# Antibody Fv mutants against a DUF5405 domain-containing protein

The target was a DUF5405 domain-containing protein from Enterobacteriaceae.

Target sequence: MSAHNYVIINKWLIICAMPNGDYQLAELRHDKQTGGASQSVIAIYQNKLNLVADSVNMLVKRAIYCRDIFTNEELATLTAEFTRNCIDGVAMFKNKGGGNVSK

Starting binder, numbered sequentially along each of VH and VL: VH: QVQLVQSGAEVKKPGSSVKVSCKASGGTSNNYFISWVRQAPGQGLEYLGEVFMTSNYTNYNKKFKGRVTITADKSTSTAYMELSSLRSEDTAVYYCARHIIWPPDGGEDEYYWGQGTMVTVSS VL: DVVMTQSPLSLPVTLGQPASISCRSSQSLLDSVSVNMLNWFQQRPGQSPRRLIYKGSHRDSGVPDRFSGSGSGTDFTLKISRVEAEDVGVYYCMQDYSLRPTFGQGTKLEIK

Predicted complex (target, then binder):
């Protein structure tokens, strides 16, 4: 696979910009045979808004499952934080073509 | 070879604040977390929080919410942990740890610890 | 928070004999792709912790093969096939499945 932009969100969710301009959402996984990392593709998106929406939904569902969220107030707070993280992560793709911000 | 070097030991009075630095050197990835973990004398390990070095994402143990602030300066590869309103039970060794989880380009999962910073809170 | 419970908390072992440490989590640590988000750390006296095992069973770089991790979901085990003098220290499990990683209480391994 050729070079591409990617970002890891919250240690397990990965977003990649694909060569054709689409976005891939995947979960990081362990390859039991090699011991190395691989990806389990969840979906491919043509636009960033749907990508961010689904990424945030996955983060919230996992947080609820892990009992990191118990109240509607906590839900609102964490959803806003997850949304910001996903937006900031996707924005890193746009900085690749702007030259190095020095070393 | 990744190295994490923390600032030196500190002695503080109750009610004051402490700020510990953690400078990461070596390695080639900017896509990593710095976590902060403390250990009171003779006790186990306790997570305080973490920061993703390339974004503003932080995560805090809610036990310390409001007292812990974790920041990153990616230009110097340095993370900071500030603990305010210090109490005697905050006396502990404070560790930073760097981790990269599942680098997508086939690199290895990494987890390295700093040398620890002793913070003593006494009258 | 995900509660991690280790047993035993103190483990005296004769040199050359096996050792086994149990770690249980209050919730499954399997992610959506069947990866266990469970780590084992060793802390020798006076030293910083060192990771031994990640993803439930994978030995970190430079860790002797006498260390092995097993288990899945909620029940995990760290085994040392033959305890050596350098293995003295405290062993911690840690989950990083949830937003806030949590540690077990620690198991102090000593040579009898």
């Amino acid at each position: 696979m050729s070079a591409h932009n990617y970002v890891i969100i919250n240690k397990w969710l990965i977003i990649c910009a694909m060569p054709n301009g689409d976005y891939q959402l995947a979960e990081l996984r362990h390859d039991k045979q090699t011991g190395g990392a691989s990806q389990s593709v969840i979906a491919i998106y043509q636009n960033k808004l749907n990508l961010v929406a689904d990424s945030v939904n996955m983060l919230v569902k996992r947080a609820i499952y892990c009992r990191d969220i118990f109240t509607n107030e906590e839900l609102a707070t964490l959803t806003a934080e997850f949304t910001r993280n996903c937006i900031d992560g996707v924005a890193m793709f746009k900085n690749k073509g702007g030259g190095n911000v020095s070393k | 070879q990744v190295q994490l070097v923390q600032s030196g030991a500190e002695v503080k009075k109750p009610g004051s604040s402490v700020k510990v630095s953690c400078k990461a050197s070596g390695g080639t990835s900017n896509n990593y977390f710095i976590s902060w973990v403390r250990q009171a004398p003779g006790q186990g390990l306790e997570y305080l929080g973490e920061v993703f070095m390339t974004s503003n994402y932080t995560n805090y143990n809610k036990k310390f919410k409001g007292r812990v602030t974790i920041t990153a300066d990616k230009s110097t590869s340095t993370a900071y942990m500030e603990l305010s309103s210090l109490r005697s039970e905050d006396t502990a060794v404070y560790y930073c740890a760097r981790h990269i989880i599942w680098p997508p380009d086939g690199g290895e999962d990494e987890y390295y610890w700093g040398q620890g910073t002793m913070v003593t809170v006494s009258s | 928070d995900v509660v991690m419970t280790q047993s035993p908390l103190s483990l005296p072992v004769t040199l050359g004999q096996p050792a086994s440490i149990s770690c249980r989590s209050s919730q499954s640590l399997l992610d959506s792709v069947s990866v266990n988000m469970l780590n084992w750390f060793q802390q020798r006296p006076g030293q910083s912790p060192r990771r031994l095992i990640y993803k439930g069973s994978h030995r970190d770089s430079g860790v002797p093969d006498r260390f092995s991790g097993s288990g899945s979901g909620t029940d995990f085990t760290l085994k040392i096939s033959r305890v050596e003098a350098e293995d003295v220290g405290v062993y911690y499990c840690m989950q990083d499945y949830s937003l806030r990683p949590t540690f077990g209480q620690g198991t102090k391994l000593e040579i009898k």

Nothing was measured in a laboratory: all structures were predicted, and each effect was judged by computation.

## VH D105F

VH D105F, in CDR-H3, ranked worse than the starting design and was dropped. The aspartate had no steady target contact, yet with phenylalanine the complex could not be modelled confidently. The contacts did not explain the loss.

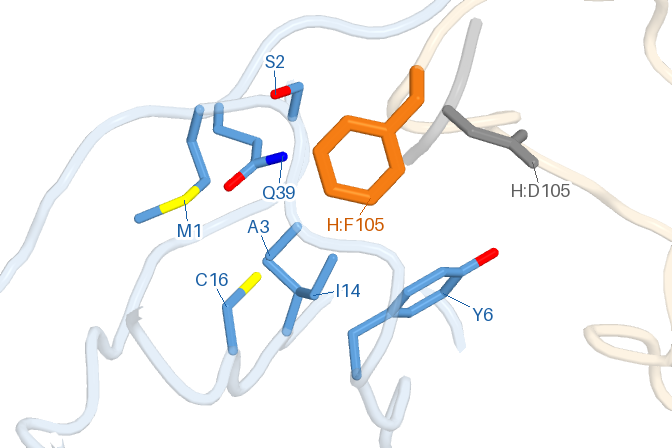
VH D105F near target A3, Y6, I14 and Q39, with the old side chain gray, the new one orange and target residues blue. In every panel, a dashed line is a polar contact in that particular model; only those that persist from model to model count as bonds in the text.

## VH P103T

VH P103T, in the same loop, gave a predicted gain and became the running best. Proline had no consistent partner, and threonine only grazed target Y6, while some VL packing on target R29 and H30 disappeared. Freeing the backbone from the proline ring may have mattered more than the new contact.

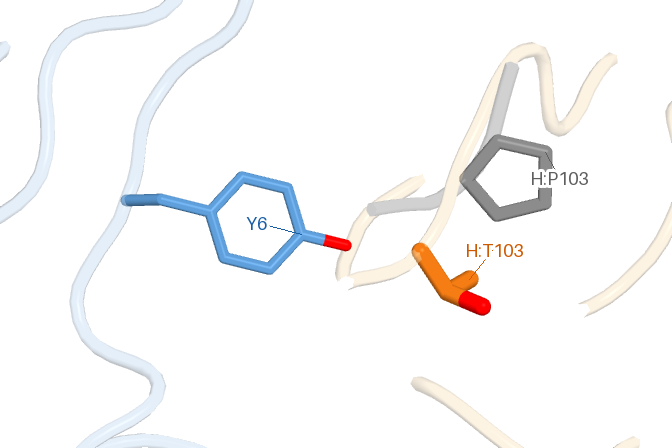
VH P103T beside target Y6.

## VL H58F and VL Y97W

Together, VL H58F and VL Y97W outperformed the running best in silico, and both were kept. In CDR-L2, phenylalanine retained histidine's packing on target T34 and G35 and added Q33. In CDR-L3, tryptophan reached target Y65 as well as C66. Broader aromatic coverage may have helped, but neither mutation was isolated, and contacts also formed elsewhere.

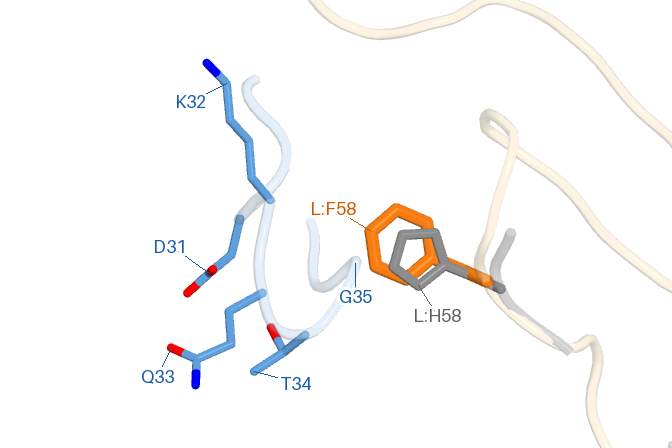
VL H58F with target residues D31 to G35.

## VL K55Y and VL L99K

Pairing VL K55Y with VL L99K caused a large predicted loss, and neither was retained. VL K55, in CDR-L2, had rested against target H30. VL L99, in CDR-L3, had lain against target D68, L78 and F82, its backbone hydrogen-bonding to D68. The mutant had no reliable binding geometry. A charge beside the hydrophobic L78 and F82 was one plausible cause.

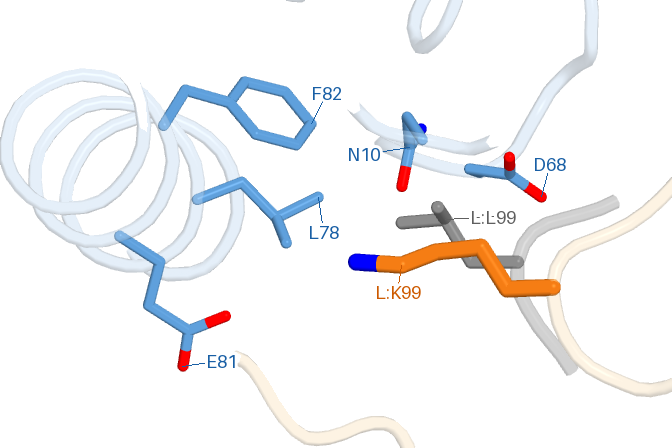
VL L99K near target D68, L78 and F82.

## VH F52S and VL F58H

Predicted affinity was lower with VH F52S and VL F58H, so the running best stood. Neither residue at VH 52, in CDR-H2, touched the target consistently. Histidine at VL 58 kept target G35 but gave up Q33 and T34, suggesting that reduced coverage of this stretch contributed.

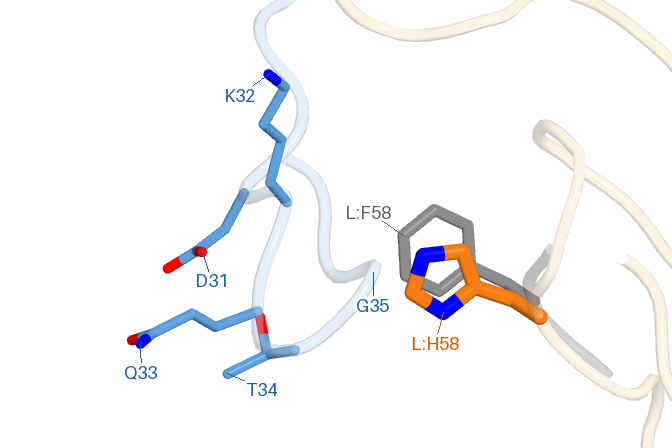
VL F58H with target residues D31 to G35.

## VH N31D

VH N31D, in CDR-H1, was predicted to be harmless but brought no gain and was not adopted. Asparagine had hydrogen-bonded to the backbone of target Y6 and I8. The similarly sized aspartate still packed on Y6 and made a different hydrogen bond to it, apparently an even trade.

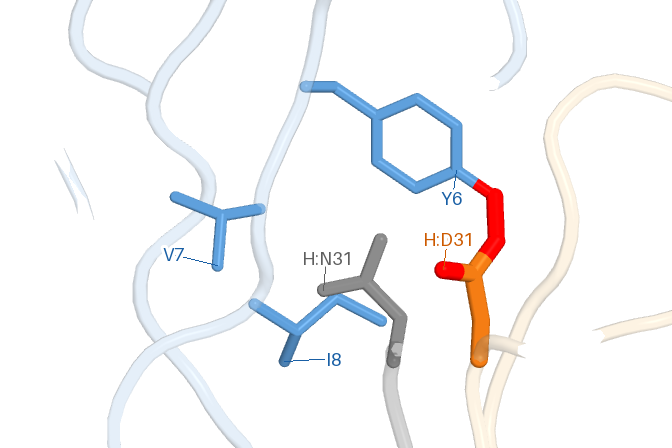
VH N31D beside target Y6, V7 and I8.

## VH E50H and VH Y57H

The CDR-H2 mutant combining VH E50H and VH Y57H ranked far worse and was discarded. The glutamate had formed a salt bridge with target K11, and the tyrosine had covered target N10, F82 and N85. No dependable complex emerged afterwards. Histidine, being mostly neutral, probably could not replace the salt bridge, although the smaller ring at VH 57 may have shared the blame.

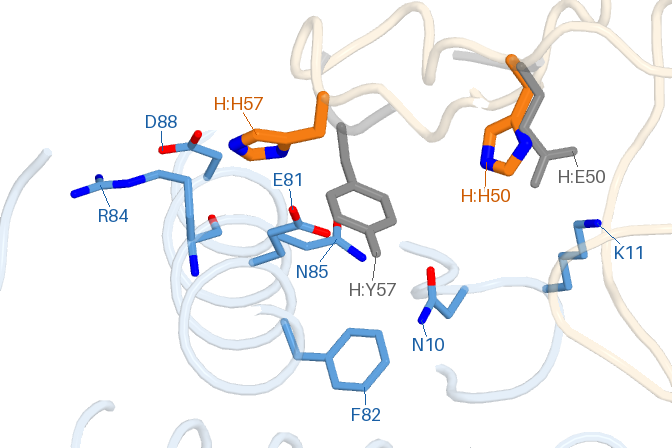
VH E50H and VH Y57H laid onto the earlier design's pose, near target N10, K11, F82 and N85.

## VH F52D and VL W97Y

The combination of VH F52D and VL W97Y was predicted to be helpful and was carried forward. Aspartate brushed target I8 and N85, where phenylalanine had made no lasting contact. Tyrosine at VL 97 met target Y65 and C66 just as tryptophan had, so the larger ring appeared dispensable. CDR-H3 packing also rearranged, leaving the source of the gain unclear.

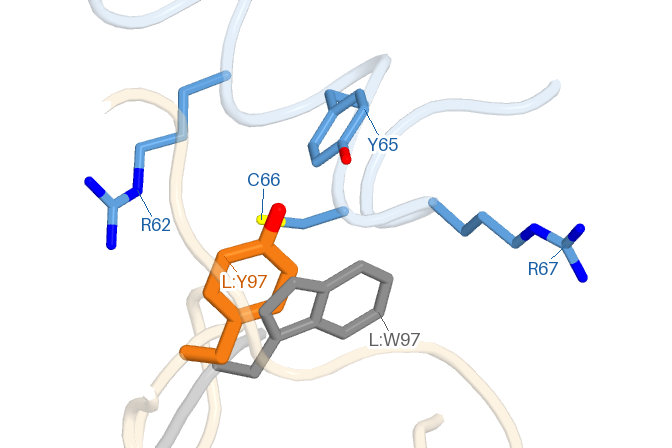
VL W97Y near target R62, Y65, C66 and R67.

## VH Y57W and VL V33D

With VH Y57W and VL V33D, predicted affinity was higher, and this mutant became the running best. Tryptophan kept target N85 and exchanged E81 for N10. In CDR-L1, valine had simply leaned on target R29, whereas aspartate formed a salt bridge with it, packed against target H30 and hydrogen-bonded to the H30 backbone. Charge pairing offered a likely explanation, but its share could not be separated from the tryptophan's.

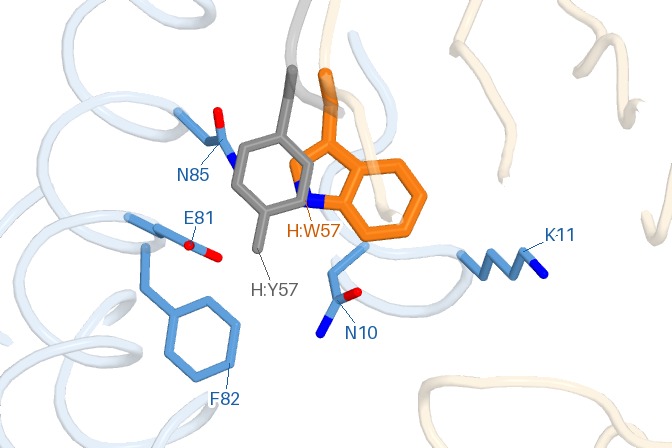
VH Y57W near target N10, E81, F82 and N85.

## VH N31H and VL L99W

VH N31H with VL L99W underperformed in silico and was set aside. Histidine preserved the hydrogen bond and packing with target Y6. Tryptophan gave up leucine's contacts with target D68 and L78, including the backbone hydrogen bond, and instead touched target N10, L59, R62, A63 and F82. The wider reach may not have repaid the lost anchor.

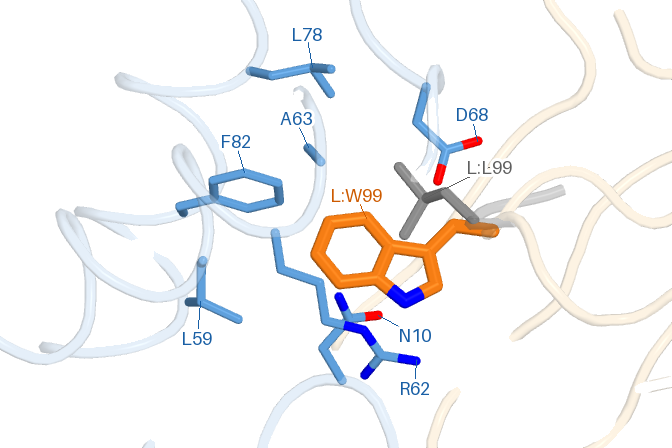
VL L99W among target N10, R62, D68, L78 and F82.

## VL F58I and VL S98P

A predicted loss followed VL F58I and VL S98P, leaving the running best unchanged. Isoleucine held only target G35, losing Q33 and T34. In CDR-L3, serine had skimmed target C66 and D68; proline packed against C66 and made a backbone hydrogen bond to target R62. However, neighbouring VL L99 lost its hydrogen bond to target D68, so either mutation could have been responsible.

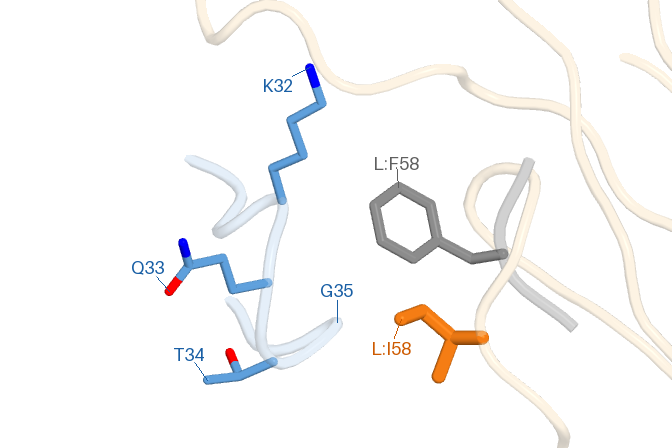
VL F58I beside target Q33, T34 and G35.

## VH W57Y and VL F58I

The mutant carrying VH W57Y and VL F58I ranked worse and was not kept. Tyrosine traded target N10 for E81, while isoleucine reached target T34 and G35 but missed Q33. A branched side chain may have covered this stretch less well than a flat ring, although VH packing on target Y6, I14 and L28 also diminished.

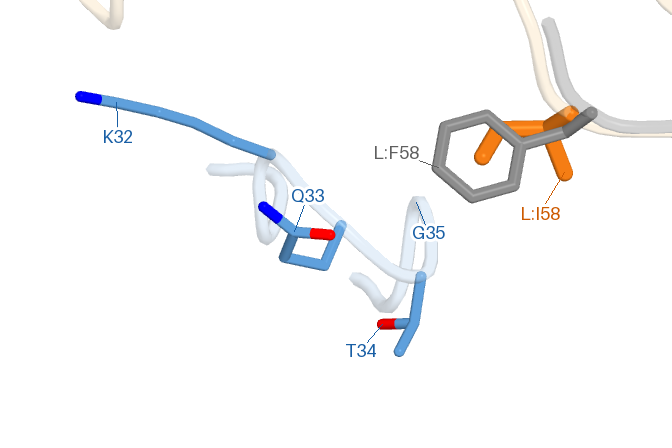
VL F58I with target residues K32 to G35.

## VL F58W

On its own, VL F58W was predicted to be very harmful and was rejected. Tryptophan touched target Q33, T34 and G35, as phenylalanine had, but nearby VL K55 lost its hydrogen bond to the G35 backbone, and CDR-H3 lost contacts with target I14 and L28. The bulkier ring may have disturbed the surrounding fit, though its own contacts did not explain so large a loss.

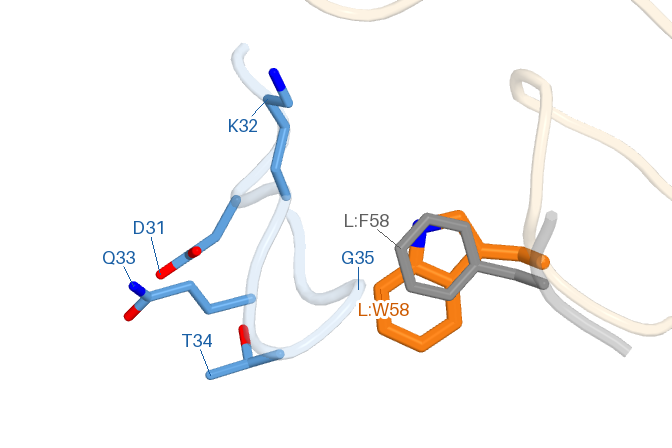
VL F58W with target residues D31 to G35.

## VH W57Y and VL F58L

VH W57Y combined with VL F58L lowered predicted affinity, and both were dropped. Tyrosine again met target E81 instead of N10, and leucine retained only target G35. Like isoleucine, leucine appeared to be an incomplete substitute for phenylalanine, but neither was tested alone.

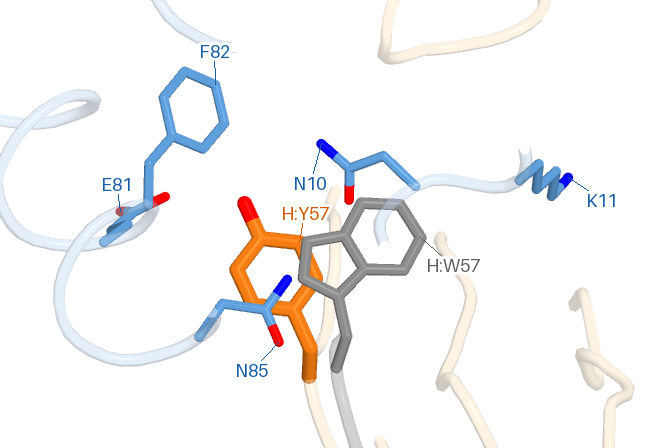
VH W57Y near target N10, E81, F82 and N85.

## VH W102L and VL D31S

VH W102L with VL D31S underperformed badly in silico and went no further. The CDR-H3 tryptophan had spanned target strand residues I14, L28, A37, S38 and Q39 and hydrogen-bonded to the A37 backbone. Leucine reached only target G36, and the binder shifted. In CDR-L1, serine lost merely a glancing contact with target H30, so removal of the tryptophan seemed the likelier cause.

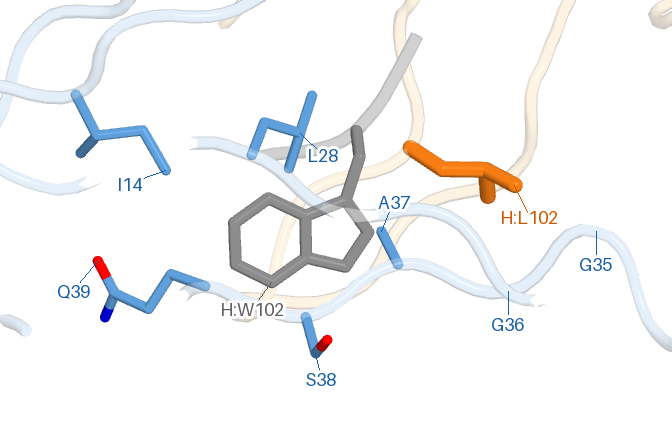
VH W102L near target I14, L28 and G35 to Q39.

## VH E50T and VH W102Y

VH E50T and VH W102Y together produced a large predicted loss and were not adopted. The binder could no longer be placed with confidence. Threonine lacked the charge for the salt bridge to target K11, and tyrosine offered less surface than tryptophan to the patch around target L28 and A37. Either change might have been enough.

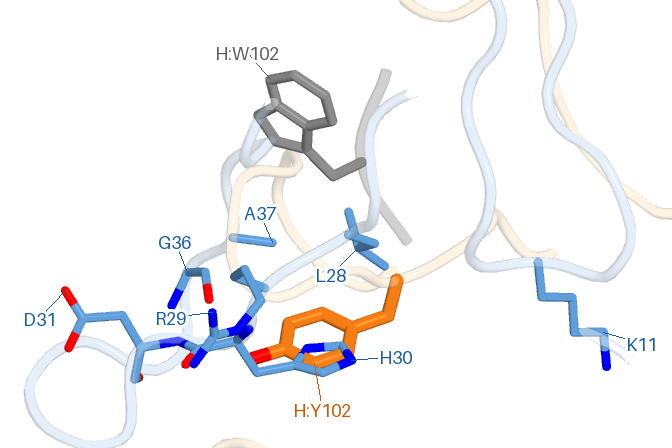
VH W102Y laid onto the earlier design's pose, near target L28, G36 and A37.

## The final design and what the predictions favored

The best design carried VH F52D, Y57W and P103T with VL V33D and H58F. It ranked far better than the start, and its interface was predicted with confidence.

Final sequences: VH: QVQLVQSGAEVKKPGSSVKVSCKASGGTSNNYFISWVRQAPGQGLEYLGEVDMTSNWTNYNKKFKGRVTITADKSTSTAYMELSSLRSEDTAVYYCARHIIWTPDGGEDEYYWGQGTMVTVSS VL: DVVMTQSPLSLPVTLGQPASISCRSSQSLLDSDSVNMLNWFQQRPGQSPRRLIYKGSFRDSGVPDRFSGSGSGTDFTLKISRVEAEDVGVYYCMQDYSLRPTFGQGTKLEIK

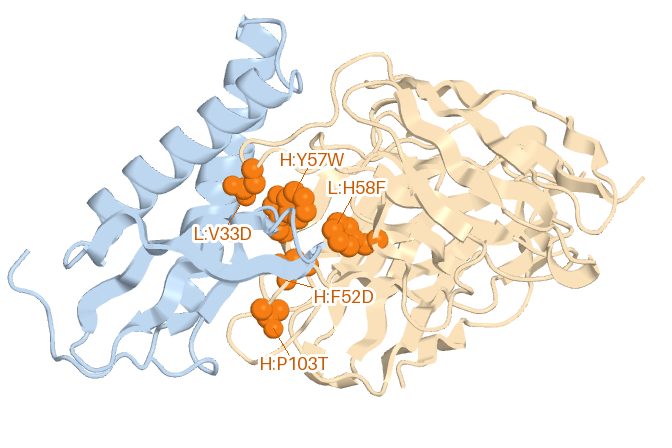
The final complex, with the target pale blue, the binder pale orange and side chains that differ from the start as orange spheres.

The predictions favored acidic side chains opposite the target's basic ones: VH E50 against K11 and VL D33 against R29. They also favored aromatic rings sized to each site, with VH W102 across the target's strands, VH W57 against target N10 and N85, and VL F58 along target Q33 to G35. Leucine at VL 99 suited target L78 while keeping a backbone hydrogen bond to D68. Near target Y6, threonine was preferred to proline at VH 103, and VH 31 tolerated asparagine or aspartate.

The clearest changes to avoid, each tested alone, were tryptophan at VL 58 and phenylalanine in place of VH D105, which hydrogen-bonded to target Y6 in the final model. Paired mutations argued, with less certainty about each position, against neutralizing VH E50, shrinking VH W57, VH W102 or VL F58, and placing lysine or tryptophan at VL 99.